User: The target is a PqqD family protein from Salinibacter: MQGDVSQAPIAPMHSYRPRSQVVSTTIEEDESVLLHLEAQQYYSLNETGHRIWQLLARGRAPGAIAAVLAEEWAISEAGALRHVRSFLQELDEADLIEEMSGEEMSGDKTV

The starting binder is a nanobody: QLQLVESGGGLVQAGGSMRLSCAASRNVDIHSYGWHRQAPGKQRELVAKISKFYTRYADSVKGRFTISRDNTKNTVYLQMNSLKVEDTAVYYCAATLRLDRPKYWGQGTQVTVSS

Predicted complex (target, then binder):
């Protein structure tokens, strides 16, 4: 497990948020570009990535995101959760998101 | 046990185009593909990546190279346009089935861009 992956797997009930140095821009209502200002790297999110990013930015935990996607895409919640966790793990490895503390979780309301 | 077979490399004049292909040996659900390259005397570097959620390119190839995938053929492509001599390298295909597992690598294909 060491060396090439993040040390902390994405937990379904924890909260994560975009890092402050990440700028996002929506394209054509269903895609996004993320720019990491310090690393000067950009990521072109497809419709799936865009939707997950939207829900994350509104303060939804991975399990809650998975429930929304399961309904919207007519797939199992377990399958949706696997997709959500995989994407968030990629975002974490790219330094695009951060885990929120317990105090922040209690005060961070959905949009 | 997953094997990756690159094809499409060779010699091309600067300003020309070339398409690399990489076929996976099994019909499995692949999370992401990447193209990496290693020029003489340099470390291997990511050229382009395509996952289920996003694409990403190295700055040096942005606007000139396009990565794409065909999941029905378990194949990833790299379309390389406006080639420059500095694009000369061995190009390696990589695939990740799951993010918590090591990547699978192809054996590489030589791309040589002549001036």
């Amino acid at each position: 497990m060491q060396g090439d992956v993040s040390q902390a797997p994405i937990a379904p009930m924890h909260s994560y948020r975009p890092r402050s140095q990440v700028v996002s821009t929506t394209i054509e209502e269903d895609e996004s570009v993320l720019l990491h200002l310090e690393a000067q790297q950009y990521y072109s999110l497809n419709e799936t990535g865009h939707r997950i990013w939207q829900l994350l930015a509104r303060g939804r935990a991975p399990g809650a995101i998975a429930a929304v996607l399961a309904e919207e895409w007519a797939i199992s919640e377990a399958g949706a959760l696997r997709h959500v966790r995989s994407f968030l793990q990629e975002l974490d490895e790219a330094d695009l998101i951060e885990e929120m503390s317990g105090e922040e979780m209690s005060g961070d309301k959905t949009v | 046990q997953l094997q990756l077979v690159e094809s499409g490399g060779g010699l091309v004049q600067a300003g020309g185009s070339m398409r690399l292909s990489c076929a996976a040996s099994r019909n499995v659900d692949i999370h992401s593909y990447g193209w990496h390259r290693q020029a003489p005397g340099k470390q291997r570097e990511l050229v382009a990546k395509i996952s289920k959620f996003y694409t990403r390119y190295a700055d040096s190839v942005k606007g000139r190279f396009t990565i794409s995938r065909d999941n029905t053929k378990n194949t990833v492509y790299l379309q390389m346009n406006s080639l420059k001599v500095e694009d000369t390298a061995v190009y390696y295909c990589a695939a990740t089935l799951r993010l918590d597992r090591p990547k699978y690598w192809g054996q590489g294909t030589q791309v040589t861009v002549s001036s």

Where do they meet?

Model: The binder's CDR2 pairs with the target's Q40–L45 strand and N46, beside a helix carrying F87, E90 and E93. Numbering is sequential along each chain, without an antibody scheme. All structures and outcomes here are computed predictions, untested by experiment.

User: Binder F53 nestles among target T48, G49 and F87, T55 pairs with target S44, and H31 and L99 touch target E90. Would you expect H31→R/F53→Y/T55→L/L99→T to help engagement?

Model: No, it should hinder engagement. No reliable pose emerges, so contacts cannot identify the cause.

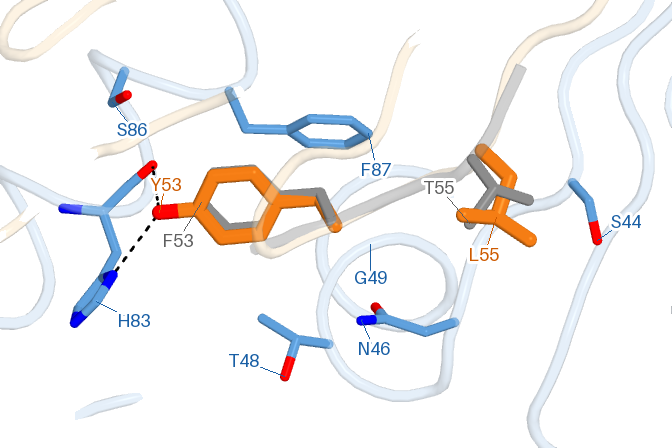
F53→Y/T55→L near target S44 and F87, with old side chains gray, new ones orange and target residues blue. Each close-up shows one of several predicted models, with close polar atoms joined by dashes; the discussion ignores those that don't recur across predictions.

User: Binder S51 grazes target E90. Is S51→M/F53→Q/T55→H/L99→W deleterious to binding?

Model: Yes, it is predicted to be deleterious. The placement is uncertain, but polar glutamine may suit phenylalanine's pocket poorly.

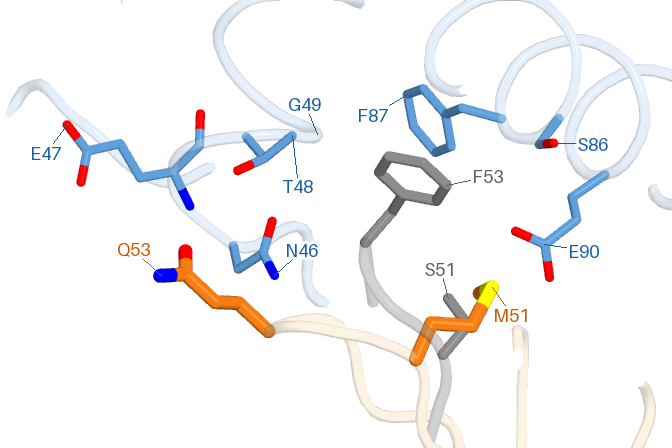
F53→Q/S51→M overlaid on the earlier pose, near target F87 and E90.

User: Binder K52 hydrogen-bonds to target N46, and R56 rests on target Y43. Suppose K52→G/F53→S/T55→V/R56→S were introduced. What would happen?

Model: Binding would probably weaken, with no dependable pose. Serine may leave the pocket largely empty.

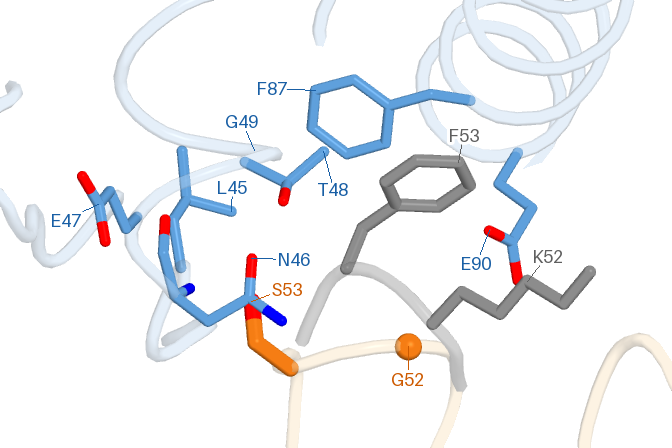
F53→S/K52→G overlaid on the earlier pose, near target N46 and F87.

User: Binder Y54 touches target Y43, L45 and E90. Would K52→W/F53→V/Y54→V/R56→Y help?

Model: No, it should hinder binding. The complex is poorly defined; two valines perhaps cannot cover the surface that two rings do.

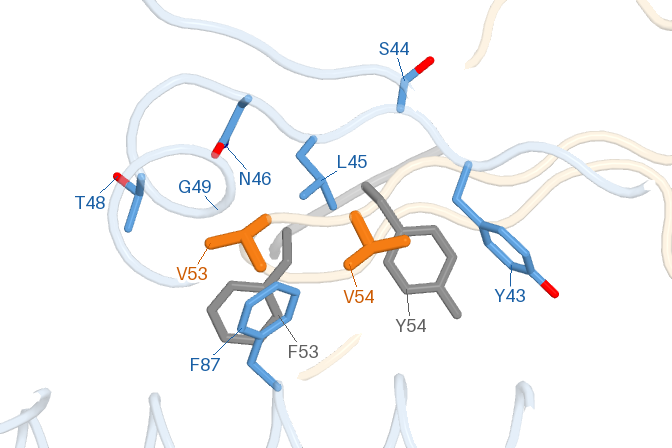
F53→V/Y54→V near target Y43, L45 and F87.

User: Is F53→Y/Y54→I, replacing those same two rings, deleterious?

Model: No, it is predicted to be advantageous, and this variant becomes the parent sequence for further mutations. Y53 keeps the pocket and hydrogen-bonds to target H83, while I54 adds packing against target F87 and L91. Target E90 trades its bonds to binder H31, K49 and the Y54 side chain for backbone hydrogen bonds at 52–54. Better nonpolar fit and this rearrangement may both contribute.

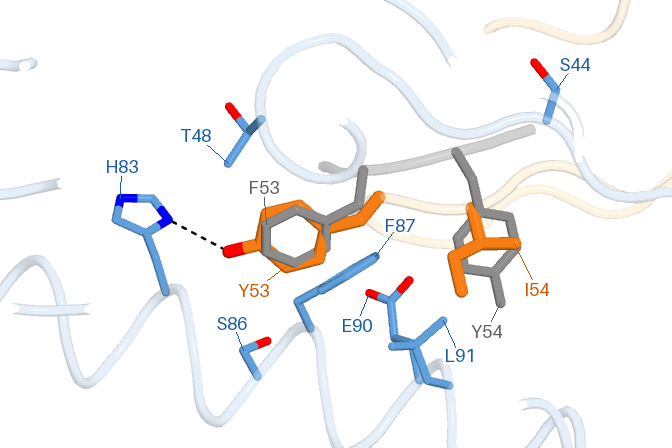
F53→Y/Y54→I near target H83, F87, E90 and L91.

User: Binder S51 touches target E90, R56 contacts target Q41 and Y43, and R101 has no steady partner. What would S51→G/R56→S/R101→G do?

Model: Binding would likely improve, making this the parent sequence. S56 still touches target Y43, G51 only grazes E90, and binder D59 gains packing on target Q40. Smaller side chains may let the strands settle together.

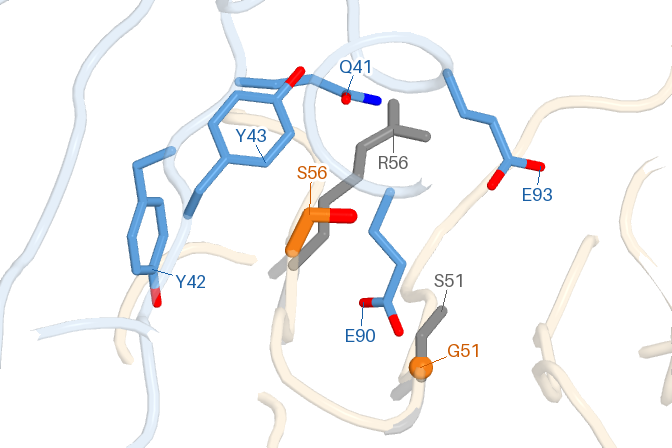
R56→S/S51→G near target Q41, Y43 and E90.

User: Binder K49 now forms a salt bridge with target E93, Y53 fills the pocket, and T55 pairs with target S44. Would K49→H/Y53→Q/T55→Y help?

Model: No, it should greatly hinder engagement. No clear pose remains, plausibly because both the ring and the charge pair are removed.

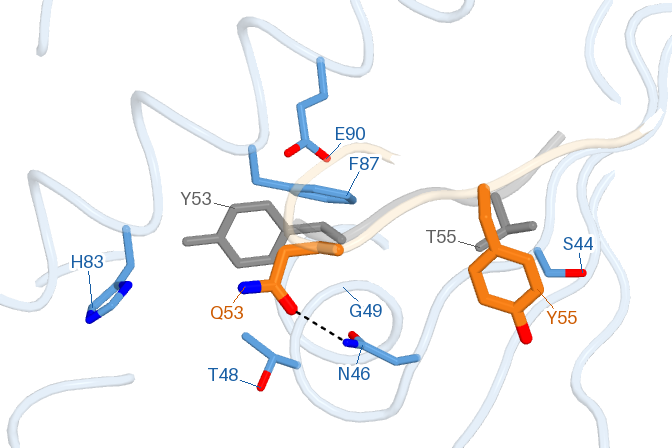
Y53→Q/T55→Y near target S44, H83 and F87.

User: Binder I54 lies against target L45, F87 and L91, while D100 has no steady contact. Is G51→H/Y53→Q/I54→K/D100→Q deleterious?

Model: Yes, severely so in the prediction. The pose is unreliable, but lysine would bring charge into a nonpolar patch just as the neighboring ring disappears.

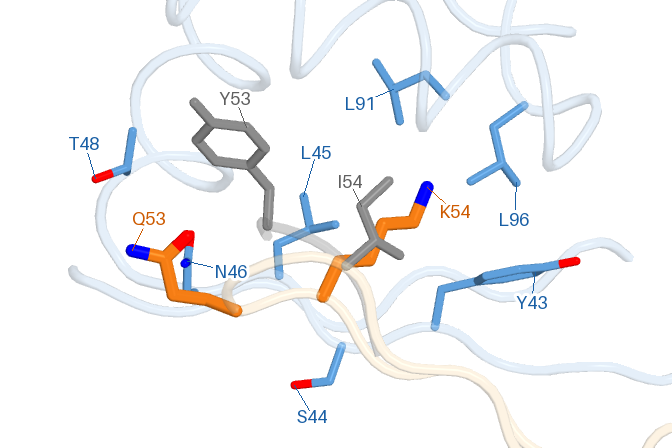
Y53→Q/I54→K overlaid on the earlier pose, near target Y43, L45 and L91.

User: Binder G51 skims target E90, and T55 bonds to target S44's backbone. Suppose G51→H/T55→N were introduced?

Model: Binding would probably weaken. N55 keeps the backbone bond and H51 hydrogen-bonds to target E93, but binder K49 loses its salt bridge there. That may be a poor trade, and asparagine also favors strands less than threonine does.

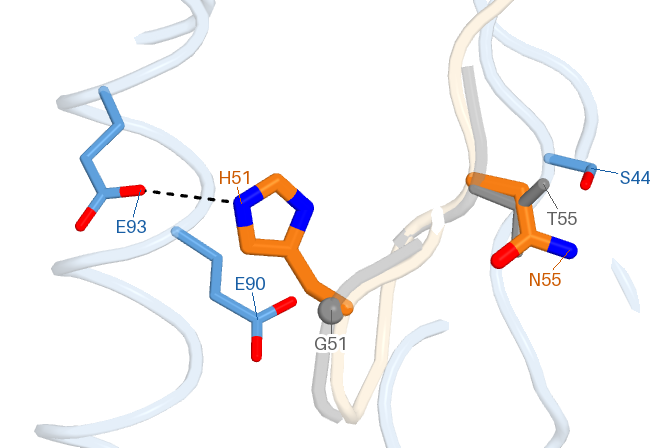
T55→N/G51→H near target S44, E90 and E93.

User: Would G51→A/T55→N/D100→L help, changing those two positions and the unengaged D100?

Model: No, it should hinder binding, although A51 touches target E90 and L100 reaches target P9. The contacts do not explain the decline. T55→N, shared with the previous variant, is a suspect but is never tested alone.

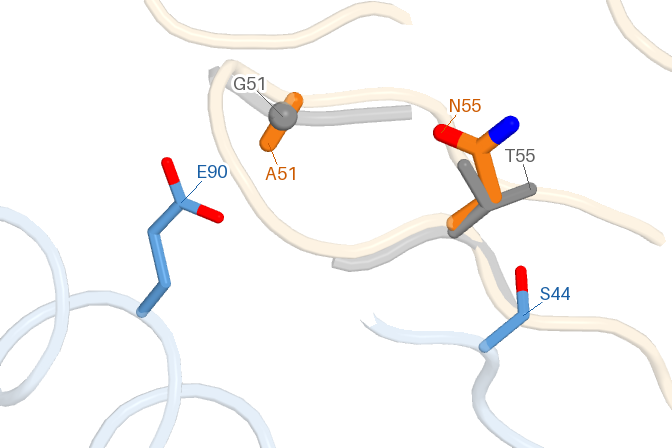
T55→N/G51→A near target S44 and E90.

User: Binder I54 reaches target L91 in the nonpolar patch. Is I54→Y/D100→N deleterious?

Model: Yes, a large loss is predicted. Y54 misses target L91 and hydrogen-bonds to E90, which loses its backbone bonds with binder 52–54. N100 merely brushes target Q89. Tyrosine may be too bulky here to preserve the parent's loop arrangement.

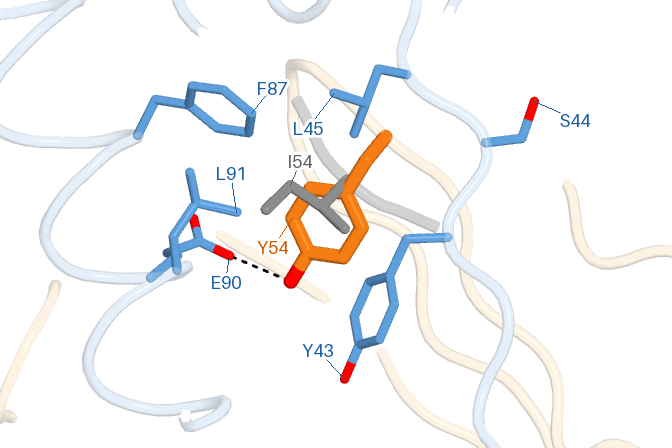
I54→Y near target F87, E90 and L91.

User: Binder Y53 pairs its backbone with target N46, and S56 touches target Y43. What would happen with Y53→P/S56→V/D100→T?

Model: Binding would probably weaken sharply, leaving no credible pose. Proline lacks both an aromatic ring and a backbone NH, so it could disrupt packing and pairing together.

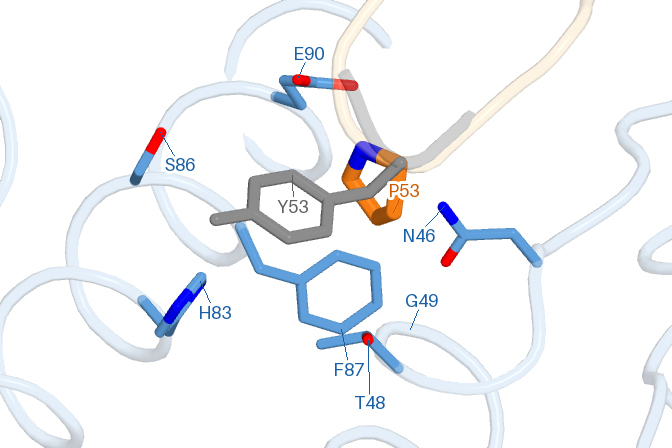
Y53→P overlaid on the earlier pose, near target N46 and F87.

User: Binder Y53 also lies against target T48 and F87. Would Y53→R/D100→E help?

Model: No, it should hinder engagement badly. The binder finds no settled position, suggesting that a long, charged side chain cannot substitute for the ring.

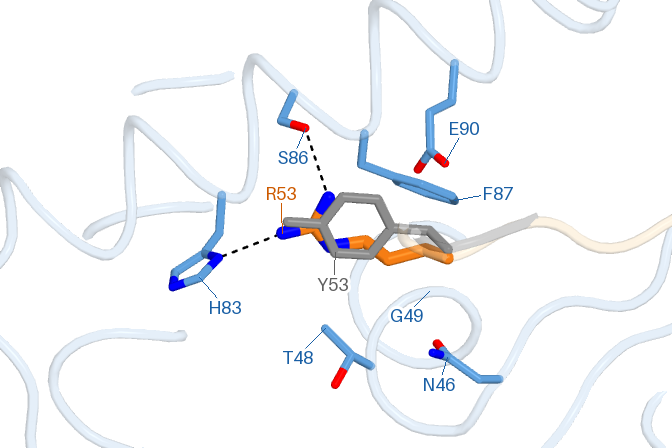
Y53→R near target T48, H83 and F87.

User: Binder H31 grazes target E90 and E93, and L99 touches target Q89 and E93. Is H31→K/L99→E deleterious?

Model: No, it is predicted to be about neutral, so the parent sequence stays. K31 forms a salt bridge with target E93, but E99 sits against that same acid, possibly cancelling the benefit.

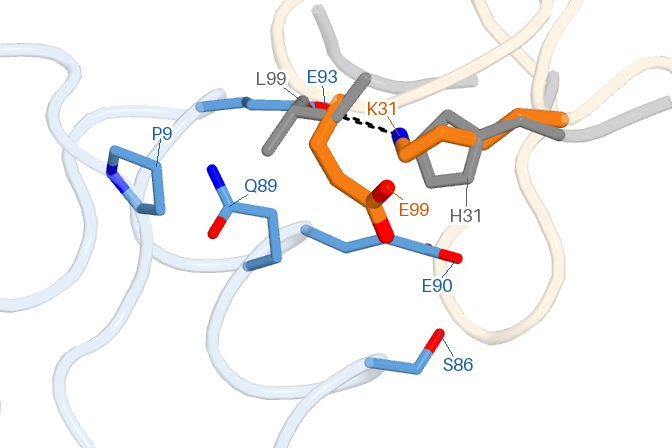
L99→E/H31→K near target Q89, E90 and E93.

User: Binder K52 makes backbone hydrogen bonds with target N46 and E90, while Y33 and P102 lack steady contacts. Suppose H31→R/Y33→W/K52→D/P102→E were introduced?

Model: Binding would likely improve, and this becomes the parent sequence. R31 lies along target Q89 and forms a salt bridge with E93. D52 keeps the backbone bonds despite the nearby negative charge of target E90, and binder L46 gains one to target Q41. W33 and E102 remain unengaged. Arginine is a plausible contributor, though no variant isolates it and it also appears in an earlier unfavorable combination.

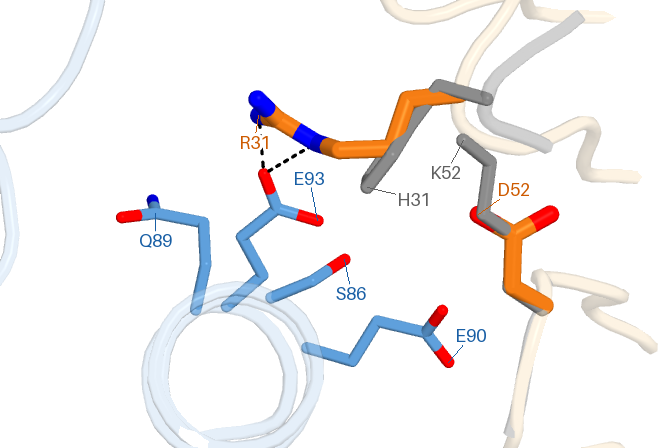
K52→D/H31→R near target Q89, E90 and E93.

User: Binder R31 holds target E93, Y53 bonds to target H83, and Y104 has no steady partner. Would R31→H/Y53→L/Y104→H help?

Model: No, it should hinder binding greatly. L53 occupies the pocket without the H83 bond, the pose shifts, and both salt bridges to target E93 vanish. Nonpolar character alone may be insufficient at 53, though losing arginine could also matter.

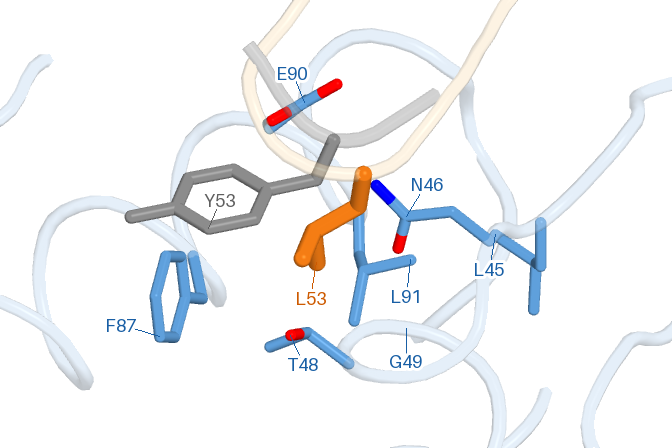
Y53→L near target T48, F87 and L91.

User: Binder I54 contacts target Y43, F87 and L91. Is R31→H/I54→T/Y104→Q deleterious?

Model: Yes, it is expected to be strongly deleterious. T54 touches target L45 and hydrogen-bonds to E90 but loses those three contacts, while H31 offers target E93 a hydrogen bond in place of a salt bridge. The new polar bonds apparently cannot repay those losses.

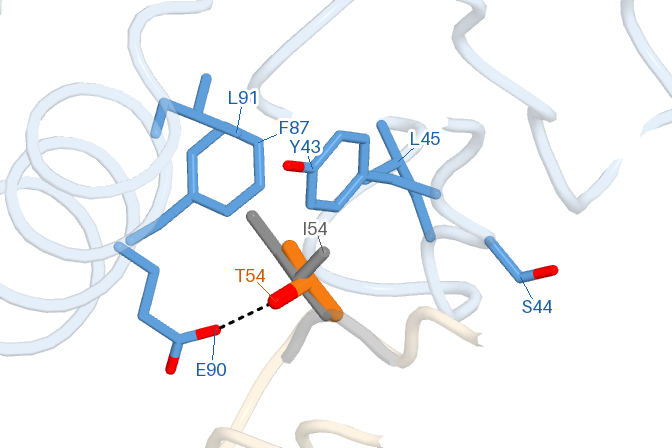
I54→T near target Y43, L45, F87 and E90.

User: Binder D52 bonds to target N46 and E90, I54 covers the nonpolar patch, and K103 brushes the target's N-terminus. What would D52→N/I54→K/K103→R do?

Model: Binding would probably fall steeply, with no trustworthy pose. Burying lysine's charge seems the likeliest cause, since the other mutations are milder.

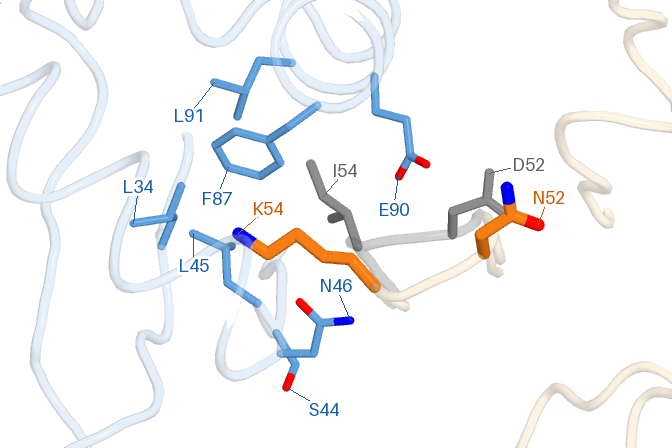
I54→K/D52→N overlaid on the earlier pose, near target L45, F87 and L91.

User: Binder Y53 and T55 pair with target N46 and S44, while G101 makes no steady contact. Would Y53→T/T55→D/G101→S help?

Model: No, it should hinder engagement severely. The geometry is uncertain, but threonine probably underfills the pocket, and aspartate is a poor strand former.

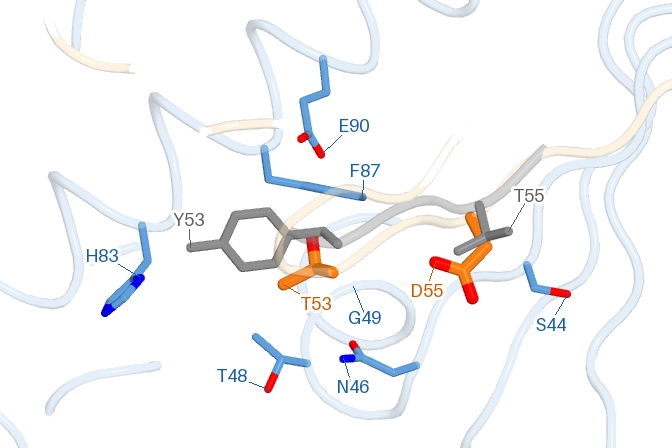
Y53→T/T55→D near target S44, N46 and F87.

User: Which design comes out best overall?

Model: The variant carrying H31→R/Y33→W/S51→G/K52→D/F53→Y/Y54→I/R56→S/R101→G/P102→E is predicted to bind far better than the start, with a confidently modelled interface.

Its sequence is: QLQLVESGGGLVQAGGSMRLSCAASRNVDIRSWGWHRQAPGKQRELVAKIGDYITSYADSVKGRFTISRDNTKNTVYLQMNSLKVEDTAVYYCAATLRLDGEKYWGQGTQVTVSS

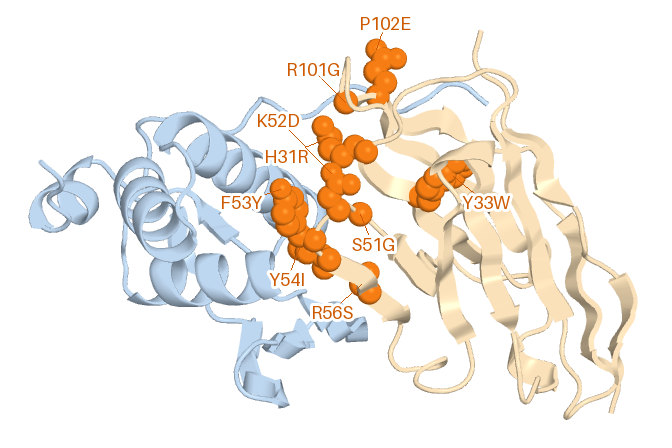
The final complex, with the target pale blue, the binder pale orange and mutated side chains as orange spheres.

User: What does this target want from a binder?

Model: The predictions favor a CDR2 that extends the target's strand, with binder Y53, T55, Y57 and framework D59 pairing backbones with target N46, S44, Y42 and Q40. They favor an aromatic ring at 53, where tyrosine reaches target H83, and isoleucine at 54 against target Y43, F87 and L91. The backbone at 52–54 holds target E90, and positive side chains at 31 and 49 meet target E93. Small residues at 51 and 56 and threonine at 55 accompany the best results.

They disfavor nonaromatic residues at 53, polar, charged or bulky replacements for I54, and poor strand formers at 55. Because every variant combines mutations, these individual preferences remain inferences.